Designing a minibinder for a Rieske domain-containing protein from Caldivirga

The target is a Rieske domain-containing protein from an unclassified Caldivirga, an archaeon; Rieske domains typically hold an iron-sulfur cluster. The binder is a helical minibinder of 92 residues. All structures and binding outcomes described here are computed, not measured.

Target sequence: MWIAILSSREVKRGRPYRVQRMGEDMVFWRDGDGKIMALRNYCPHRQALLSQGKVVNGLIQCPYHGFEFDGAGNVVHVPAMGRSQKPPSYLKAKSYTLYEQYGIVWMWYGPGQPEAPPKFFDDLKEGIL

Starting design: QSYFEEYEERALEAIEKAKKGEQPTKEDIKYIFFGIASYAIRDDADPELLEELIDAFEELAPKKEGLNEENLRRAMEYLKQLLKLFKAKAQQ

The two are predicted to dock like this:
């Protein structure tokens, strides 16, 4: 089901935000467009805490070797390899399905495929989008 | 502090307003709903407060004019599922 995991205001631009809820240790951040992102709070390389890293160009950077991850958990950049080299595809962090509406970050929790994001009260009656 | 407390505080204010005979706004109903949604996942959630919030929503929301019936039905079904999740969490 979709759960209200965070208030939108808890996740600032430019820094990671650690959340330990519902048996998950997670890191949240915002990308360059302000879109909410989350990964399991462990870098798949050496299990460093991603929340102790930085937000760099909308990516989360691991504090140990500087591996930069997107919101899908892919390694996008490794500083030691330079920008033109292809990063290792086998390093993937666990990601989460998120939806941001009503001042709330919603997270899909539980087994199965994510359902459509929840619709509540105001968006259907007025058609005001 | 967490901004979830704002939803909970406004939910309780809306309930108190209704007890005084004031008509809740659509916004009040929305805050009660989102107050429940955020409160139920807290590690320190009080079962009595959660039930009070759910009872208030079930009493007030169907009576409020101008709420979309399909949205209200989805909200009610969501609270039913959320209560199941809360009970499962509380047994751990």
């Amino acid at each position: 089901m979709w759960i209200a995991i965070l208030s939108s205001r808890e996740v600032k631009r430019g820094r990671p935000y650690r959340v330990q809820r519902m048996g998950e240790d997670m890191v949240f951040w915002r990308d360059g467009d302000g879109k909410i992102m989350a990964l399991r709070n462990y870098c798949p390389h050496r299990q460093a805490l991603l929340s102790q890293g930085k937000v760099v160009n909308g990516l989360i950077q691991c504090p140990y070797h500087g591996f930069e991850f997107d919101g899908a958990g892919n390694v996008v950049h490794v500083p030691a390899m330079g920008r033109s080299q292809k990063p290792p595809s086998y390093l993937k962090a666990k990601s989460y399905t998120l939806y941001e509406q009503y001042g709330i970050v919603w997270m899909w929790y539980g087994p199965g495929q994510p359902e459509a994001p929840p619709k509540f009260f105001d968006d259907l009656k007025e058609g005001i989008l | 502090q967490s901004y979830f407390e704002e939803y909970e505080e406004r939910a309780l204010e809306a309930i108190e307003k209704a007890k005084k005979g004031e008509q809740p706004t659509k916004e009040d109903i929305k805050y009660i709903f989102f107050g429940i949604a955020s409160y139920a996942i807290r590690d320190d959630a009080d079962p009595e407060l959660l039930e009070e919030l759910i009872d208030a929503f079930e009493e007030l929301a169907p009576k409020k004019e101008g709420l979309n019936e399909e949205n209200l039905r989805r909200a009610m079904e969501y609270l039913k599922q959320l209560l199941k999740l809360f009970k499962a969490k509380a047994q751990q």

The site on the target has two parts. One is a patch of strands: M1 to S7, Y17 to R21 and I104 to Y109, with M22 and G23 in the loop beside them. The other is the chain's tail, K119 to L129, which mixes greasy residues (F120, F121, L124, I128, L129) with the acids D122 and D123. In the starting model, binder helix 1 crosses the strands, helix 2 runs between strands and tail, helix 3 touches F121, and helix 4 spans M1, M22 and F120. A mutation such as F33Y turns binder phenylalanine 33 into tyrosine. Each design below changes the template, which is replaced only when a design is expected to bind better.

1. What happens when two neighbors in helix 2 change together, F33Y/F34I? The pair is expected to reduce affinity, so the template stays. In the template, F33 rests on target F120 and F121, and F34 touches Y102, I104, W106 and F120. Y33 keeps both its contacts, but I34 holds only I104 and adds F121, and the binder's modelled placement shifts. Isoleucine offers less surface than phenylalanine, which may explain the loss.

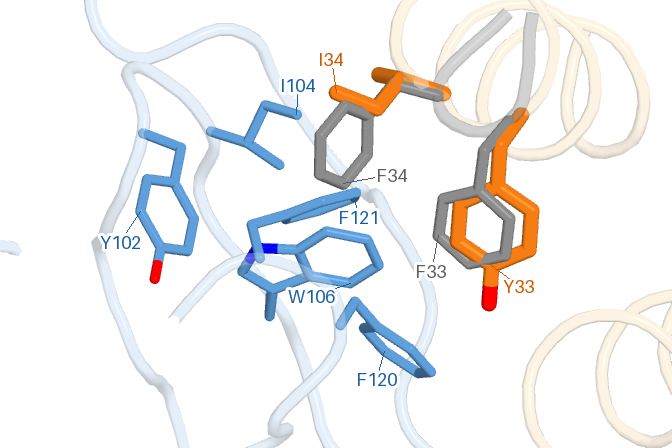
F34I and F33Y near target Y102, I104, W106, F120 and F121, with the old side chains gray, the new ones orange and the target blue. Only one of the repeated predictions is pictured each time, with dashes for its possible hydrogen bonds; the text goes by what most predictions agree on, which may be fewer bonds.

2. Can helix 1 take a smaller greasy residue while helix 2 swaps one positive charge for another, F4L/K30R? This is expected to leave affinity about unchanged, and the template stays. F4 lies on target A4, I5, L6 and S7, whereas L4 has no lasting contact. K30 only grazes F121, while R30 reaches F121, L124 and L129. The longer reach at 30 may offset the loss at 4, but the two were not separated.

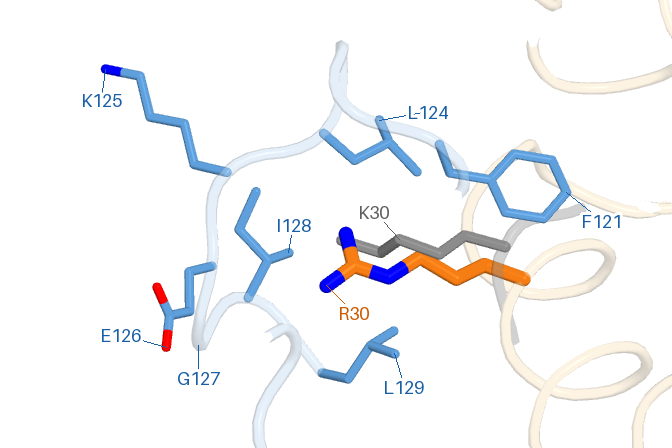
K30R beside target F121, L124, I128 and L129.

3. What do three changes across helices 3 and 4 do, F57Y/N71F/L82R? They are expected to reduce affinity sharply, and the template stays. There, F57 touches target F121, N71 sits against F120 and F121, and L82 covers M1. The model gives no trustworthy placement for the new design, so its contacts cannot be compared. One suspicion is the charge that R82 brings to a greasy spot, but any of the three could be responsible.

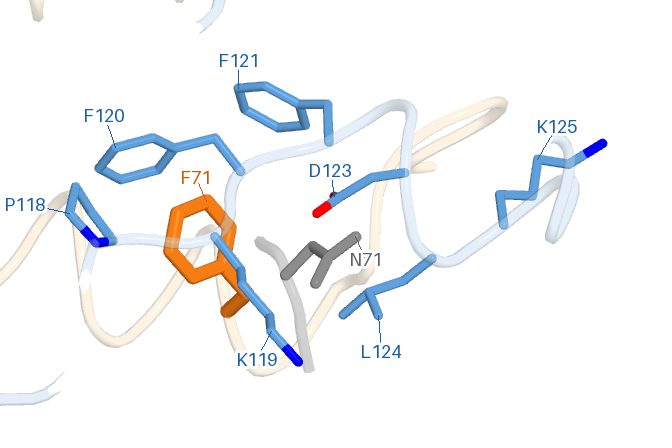
N71F, laid onto the earlier design's pose, near target F120, F121, D123 and L124.

4. What if helix 4 gains an acid at one end and loses a positive charge at the other, N71D/K89L? Affinity is expected to stay about the same, so the template is kept. D71 holds target F121 but gives up F120. L89 settles on M22, which K89 only brushes. Nearby, K30 meets F121 and Y31 meets I128, while I29 leaves F121. These small gains and losses may simply cancel.

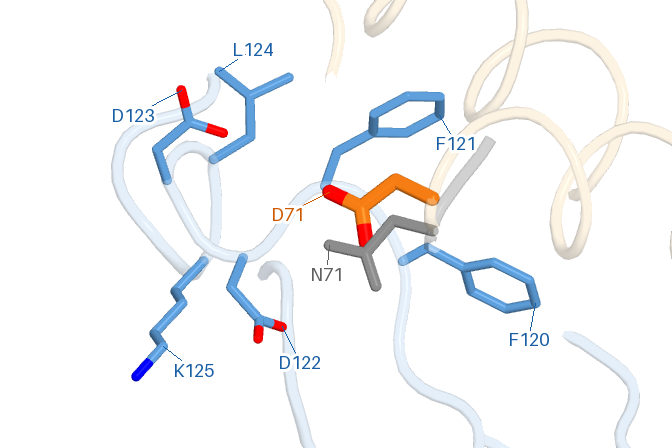
N71D near target F120, F121, D122 and D123.

5. Does an aromatic residue suit helix 2 where it faces the target's tail, with a lysine added in helix 4, K30Y/Q81K? The pair is expected to enhance affinity and becomes the new template. K30 had merely grazed target F121; Y30 covers F121, L124 and I128 and hydrogen-bonds to D123. K26 also forms a salt bridge with D123. K81 stays on M1, just as Q81 did. Tyrosine is both greasy and polar, which plausibly suits this mixed tail, though K81 may contribute too.

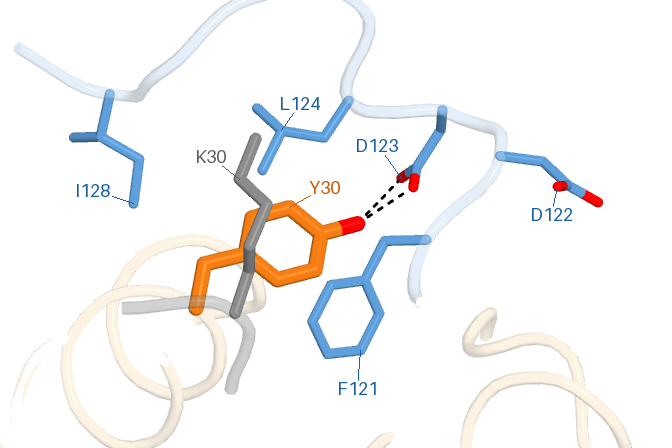
K30Y near target F121, D123, L124 and I128.

6. How does the new template respond to three changes facing the strands, Y3D/F4L/I41W? They are expected to reduce affinity, so the template stays. Y3 touches target R9, but D3 lies against E10, where like charges should repel. F4 covers A4, I5, L6, S7 and I104; L4 keeps only L6 and S7. W41 stays on M22 but trades I5 for I3. S2 gains a hydrogen bond to E10, evidently not enough to compensate. The three mutations cannot be ranked.

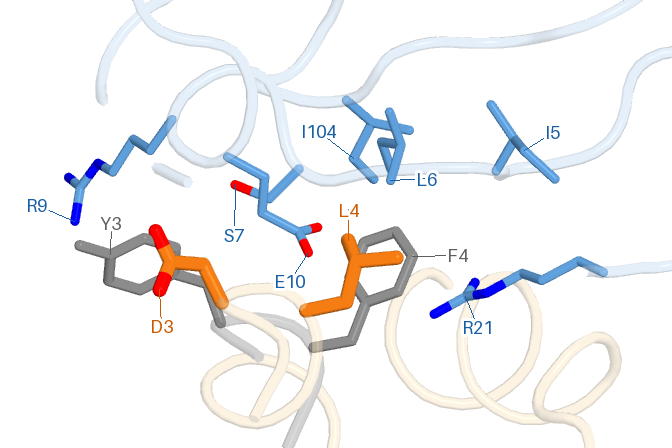
F4L and Y3D near target I5, L6, S7, R9 and E10.

7. What do two more polar residues in helix 2 and an acid in helix 4 bring, I36T/A37N/N71D? The trio is expected to enhance affinity and becomes the template. Neither I36 nor T36 has a lasting contact. A37 only skims target A4 and W106, while N37 hydrogen-bonds to the backbone of A4. D71 stays on F120 and F121, and its hydrogen bond moves from the backbone of F120 to that of F121. S2 now hydrogen-bonds to E10 and R21. Asparagine can make a side-chain hydrogen bond that alanine cannot, a plausible part of the gain.

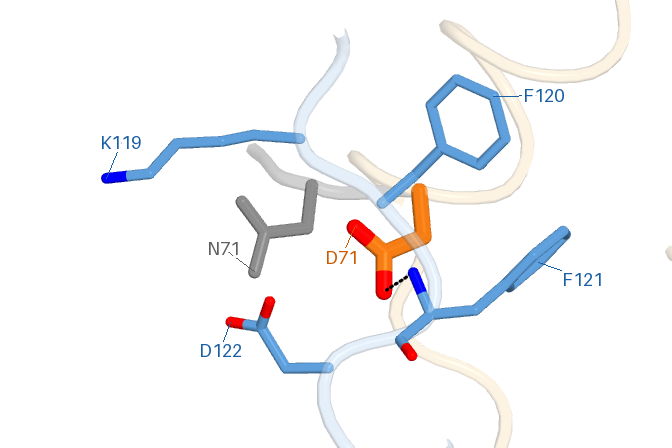
N71D near target K119, F120, F121 and D122.

8. Can the interface accept F4M in helix 1 and D71E/L85G in helix 4? The combination is expected to reduce affinity, and the template stays. M4 leaves target A4, I5, L6 and S7 and touches R21 instead. E71 still covers F120 and F121, but now bonds to the backbone of D122, close to that residue's like charge. L85 rests on M1 and Y109; G85 touches nothing. S2 also loses E10 and R21. Glycine has no side chain to cover greasy neighbors, which may account for part of the drop.

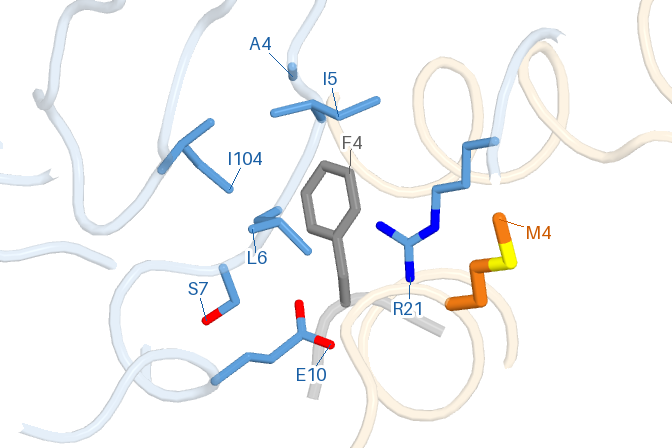
F4M near target A4, I5, L6, S7 and R21.

9. What if one acid is shortened and another replaced by a greasy residue, E5D/D71M? This is expected to reduce affinity, leaving the template in place. E5 only skims target R21, and D5 does not touch it. M71 keeps F120 and F121 and adds D122, yet gives up the hydrogen bond to the backbone of F121. Methionine is a poor replacement for aspartate's hydrogen bonding, a likely factor, though E5D may also matter.

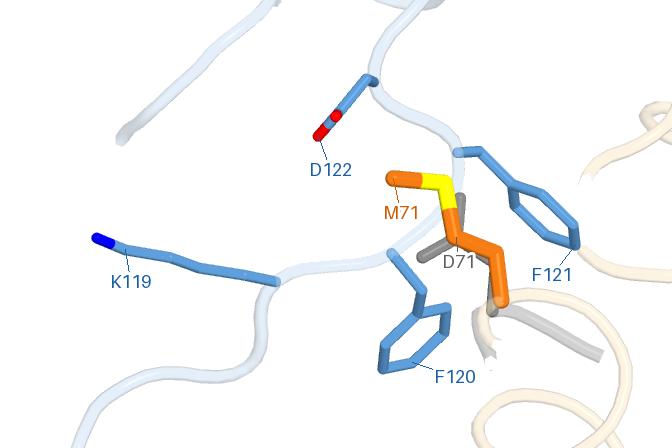
D71M near target F120, F121 and D122.

10. Would a larger aromatic and a new acid improve helix 2, Y30W/I41D? They are expected to reduce affinity sharply, so the template stays. Y30 covers target F121, D123, L124, I128 and L129 and hydrogen-bonds to D123; W30 keeps only L124 and adds I104. D41 gains a salt bridge with R21 and a hydrogen bond to the backbone of M22, but loses I5 and the backbone-to-backbone hydrogen bond with M22. Tryptophan's bulk may not fit where tyrosine does, and the new salt bridge does not rescue the pair.

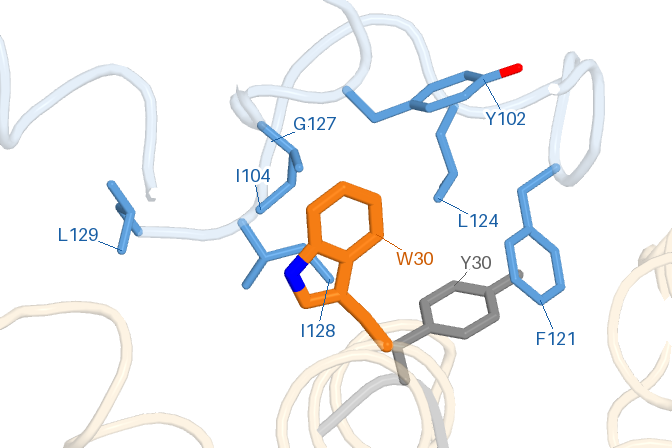
Y30W near target I104, F121, L124, I128 and L129.

11. Is there room for larger greasy side chains in helices 2 and 4, F34W/A75L? Affinity is expected to hold steady, and the template is kept. F34 spans target A4, I104, W106, F121, L124 and L129, and W34 keeps all of them except F121. L75 adds F120 to the F121 contact that A75 already has. Elsewhere, Y30 loses F121 and L129. Both residues at 34 are broad aromatics, which may be why the swap is tolerated.

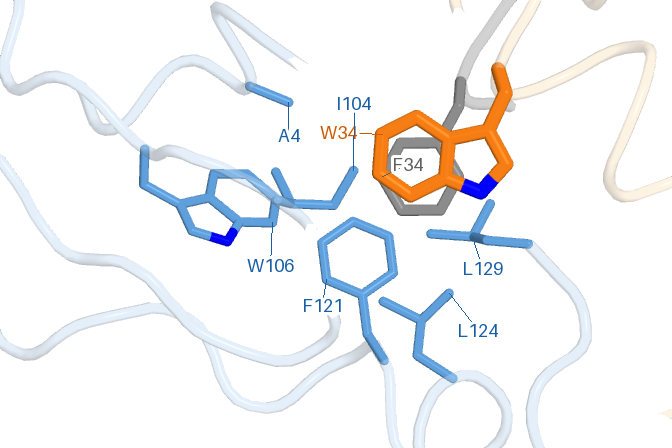
F34W near target A4, I104, W106, F121, L124 and L129.

12. What does trimming two helix 2 side chains do, Y31F/I41V? Almost nothing: affinity is expected to be about equal, and the template stays. F31 remains on target L129, as Y31 was. V41 keeps I5, R21 and M22 along with the backbone-to-backbone hydrogen bond to M22. D43 gains a hydrogen bond to the backbone of M22, while F34 leaves A4 and F121. Both swaps are close in size, which fits the small effect.

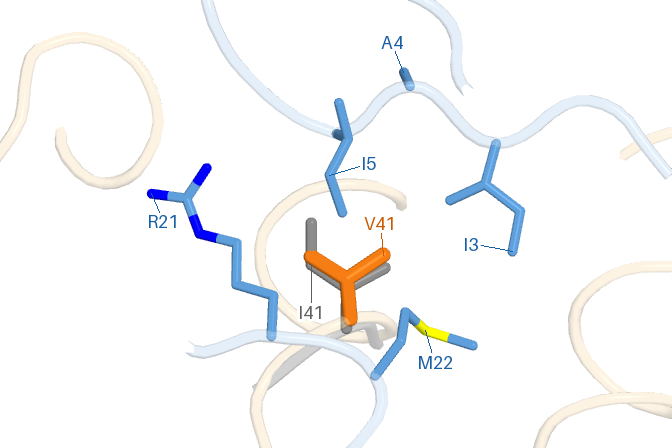
I41V near target I5, R21 and M22.

13. Can helix 2 do without an aromatic and an amide, F33M/N37V? The pair is expected to reduce affinity, and the template stays. M33 still rests on target F120 and F121. V37 touches A4 and W106 but loses N37's hydrogen bond to the backbone of A4, and S2 lets go of E10 and R21. Valine's side chain cannot hydrogen-bond, a plausible cause, though losing the ring at 33 may count as well.

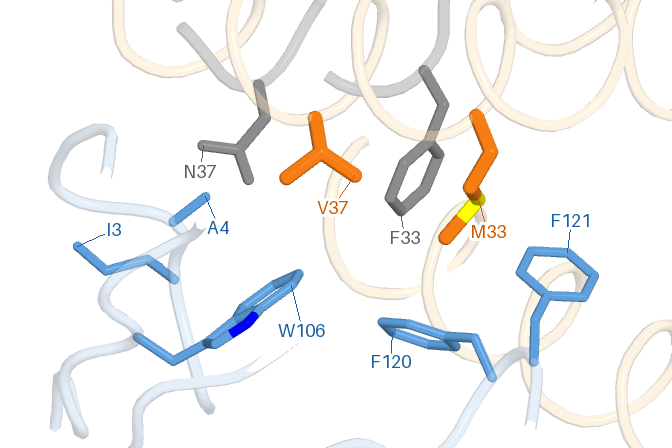
F33M and N37V near target A4, W106, F120 and F121.

14. What if the valine at 41 returns, now with a lysine in helix 4, I41V/F86K? This design is expected to enhance affinity and becomes the template. V41 keeps target R21, M22 and its backbone hydrogen bond but leaves I5. F86 had no lasting contact, while K86 lies along M22. D43 hydrogen-bonds to the backbone of M22, and L82 reaches I3, although F34 gives up A4, W106 and F121. Since I41V beside Y31F changed little, K86 may matter more, but no design tests it alone.

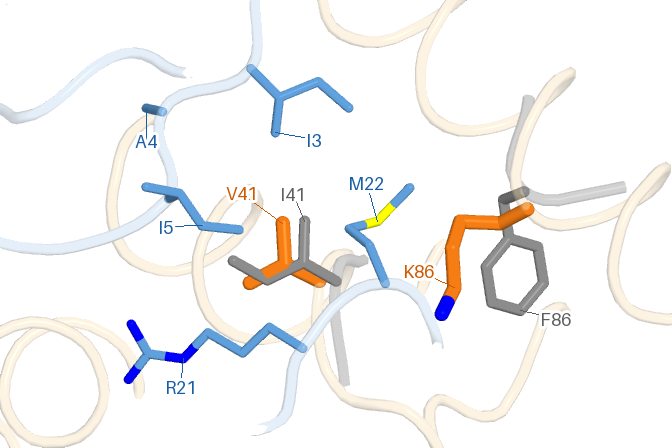
I41V and F86K near target I5, R21 and M22.

15. Does position 41 accept a rigid residue, with the shorter acid tried again in helix 1, E5D/V41P? This is expected to reduce affinity, so the template stays. P41 keeps target R21, M22 and the backbone hydrogen bond, and even adds I3. D5 loses E5's light touch on R21. The damage shows elsewhere: N37 loses its hydrogen bond to the backbone of A4, and S2 loses R21. Proline often sits badly in a helix, which could disturb its neighbors.

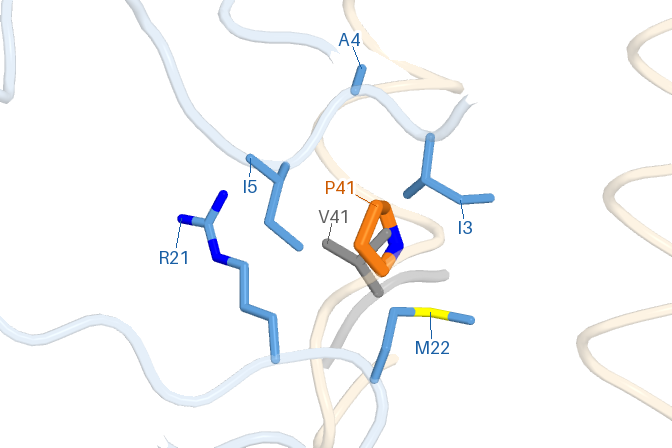
V41P near target I3, R21 and M22.

16. What happens when helix 4 reverses a charge and takes on a ring, K81E/L85F? Affinity is expected to be about the same, and the template is kept. E81 touches target M1 just as K81 does. F85 retains all of L85's contacts: M1, M22 and Y109. V41 also picks up I5. Keeping a greasy side chain at 85 may be what preserves those contacts.

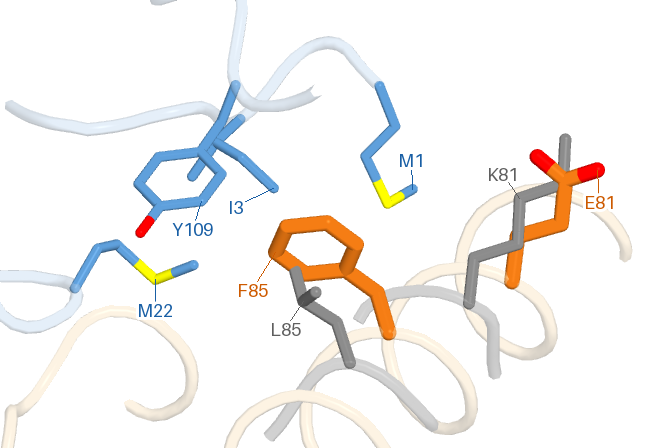
L85F and K81E near target M1, M22 and Y109.

17. Can helix 1 exchange an aromatic for a charge while helix 4 takes on a ring, Y7K/L82F? The two are expected to reduce affinity sharply, and the template stays. Y7 rests on target L129, but K7 makes no lasting contact. L82 touches I3 and M22, while F82 holds only M22. The modelled placement moves, and Y3 loses R9 and E10. A lysine is a poor partner for a leucine, one possible reason, but the pair was not split.

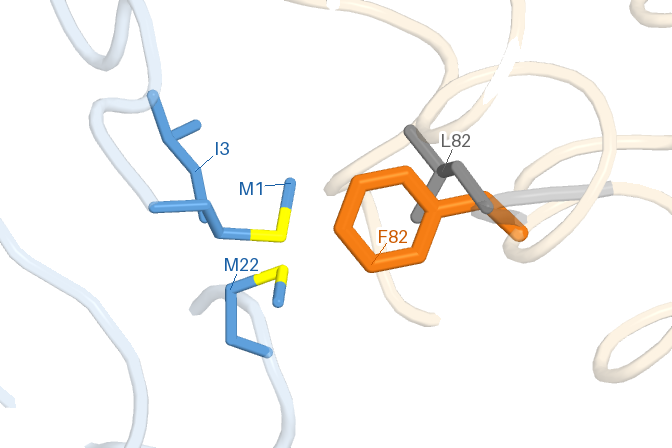
L82F near target M1, I3 and M22, with the old binder laid onto the new pose.

18. How far can three non-polar positions be altered, F34L/A40R/F57M? The trio is expected to reduce affinity sharply, leaving the template unchanged. F34 covers target I104, L124 and L129; L34 keeps only L129. A40 and F57 just graze M22 and F121, and neither R40 nor M57 makes a lasting contact. S2 also loses R21. Leucine lacks the breadth of an aromatic ring, which agrees with the shrunken contact at 34.

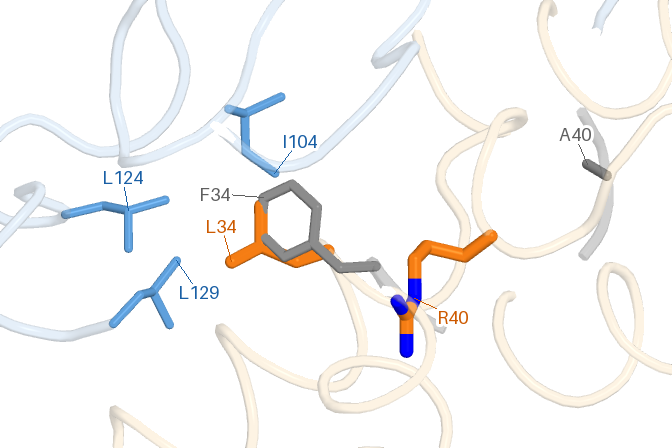
F34L and A40R near target I104, L124 and L129.

19. Could the start of the chain carry a larger polar residue beside a methionine, S2Y/F4M? The pair is expected to reduce affinity, so the template stays. S2 hydrogen-bonds to target E10 and R21, whereas Y2 only skims E10. F4 covers A4, I5, L6 and S7; M4 leaves them all for R21. The loss of both polar and greasy contacts is a reasonable explanation, with the shares unknown.

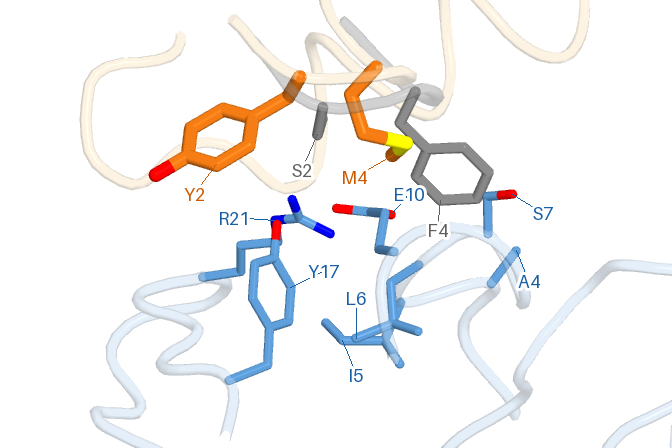
F4M and S2Y near target A4, I5, L6, S7, E10 and R21.

The best design overall is therefore the template set by I41V/F86K. It differs from the start by K30Y, I36T, A37N, I41V, N71D, Q81K and F86K, and it is expected to bind far more strongly than the starting design.

Final design: QSYFEEYEERALEAIEKAKKGEQPTKEDIYYIFFGTNSYAVRDDADPELLEELIDAFEELAPKKEGLNEEDLRRAMEYLKKLLKLKKAKAQQ

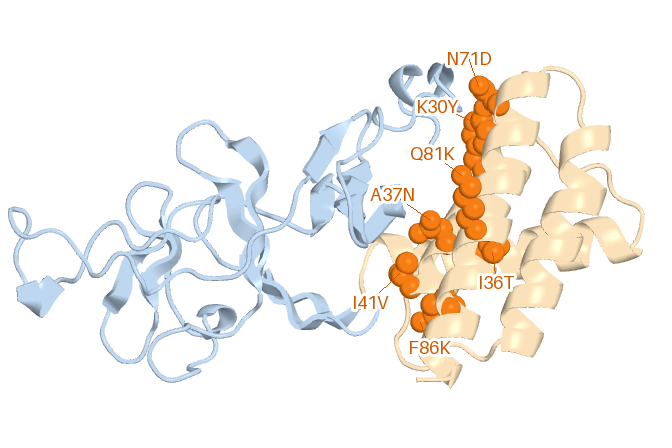
The whole final complex, with the target pale blue, the binder pale orange and the side chains that differ from the start as orange spheres.

What does this target want from a binder? Against the tail, the predictions favor aromatics in helix 2. Position 34 seems to need a broad ring: tryptophan is tolerated, while designs with isoleucine or leucine fare worse. At 30, tyrosine looks best, joining greasy contact to a hydrogen bond with D123. Phenylalanine is the safe choice at 33. At 71, aspartate is favored for its bond to the tail's backbone, though its benefit was never isolated.

Against the strands, the predictions favor phenylalanine at 4, although leucine there cost little when paired with K30R. They also favor a small polar serine at 2 and asparagine at 37, where it can reach the backbone of A4. Position 41 suits a compact greasy residue, valine or isoleucine; designs with tryptophan, aspartate or proline there all do worse. In helix 4, leucine should stay at 82, and 85 should remain greasy. Lysine at 86 is promising, while 81 appears indifferent to charge.

What should be avoided is a charge at 7 or 82, an acid at 3 facing E10, and the loss of side-chain cover at 85. Most of these lessons come from mutations made together, so they are best treated as leads to test one at a time.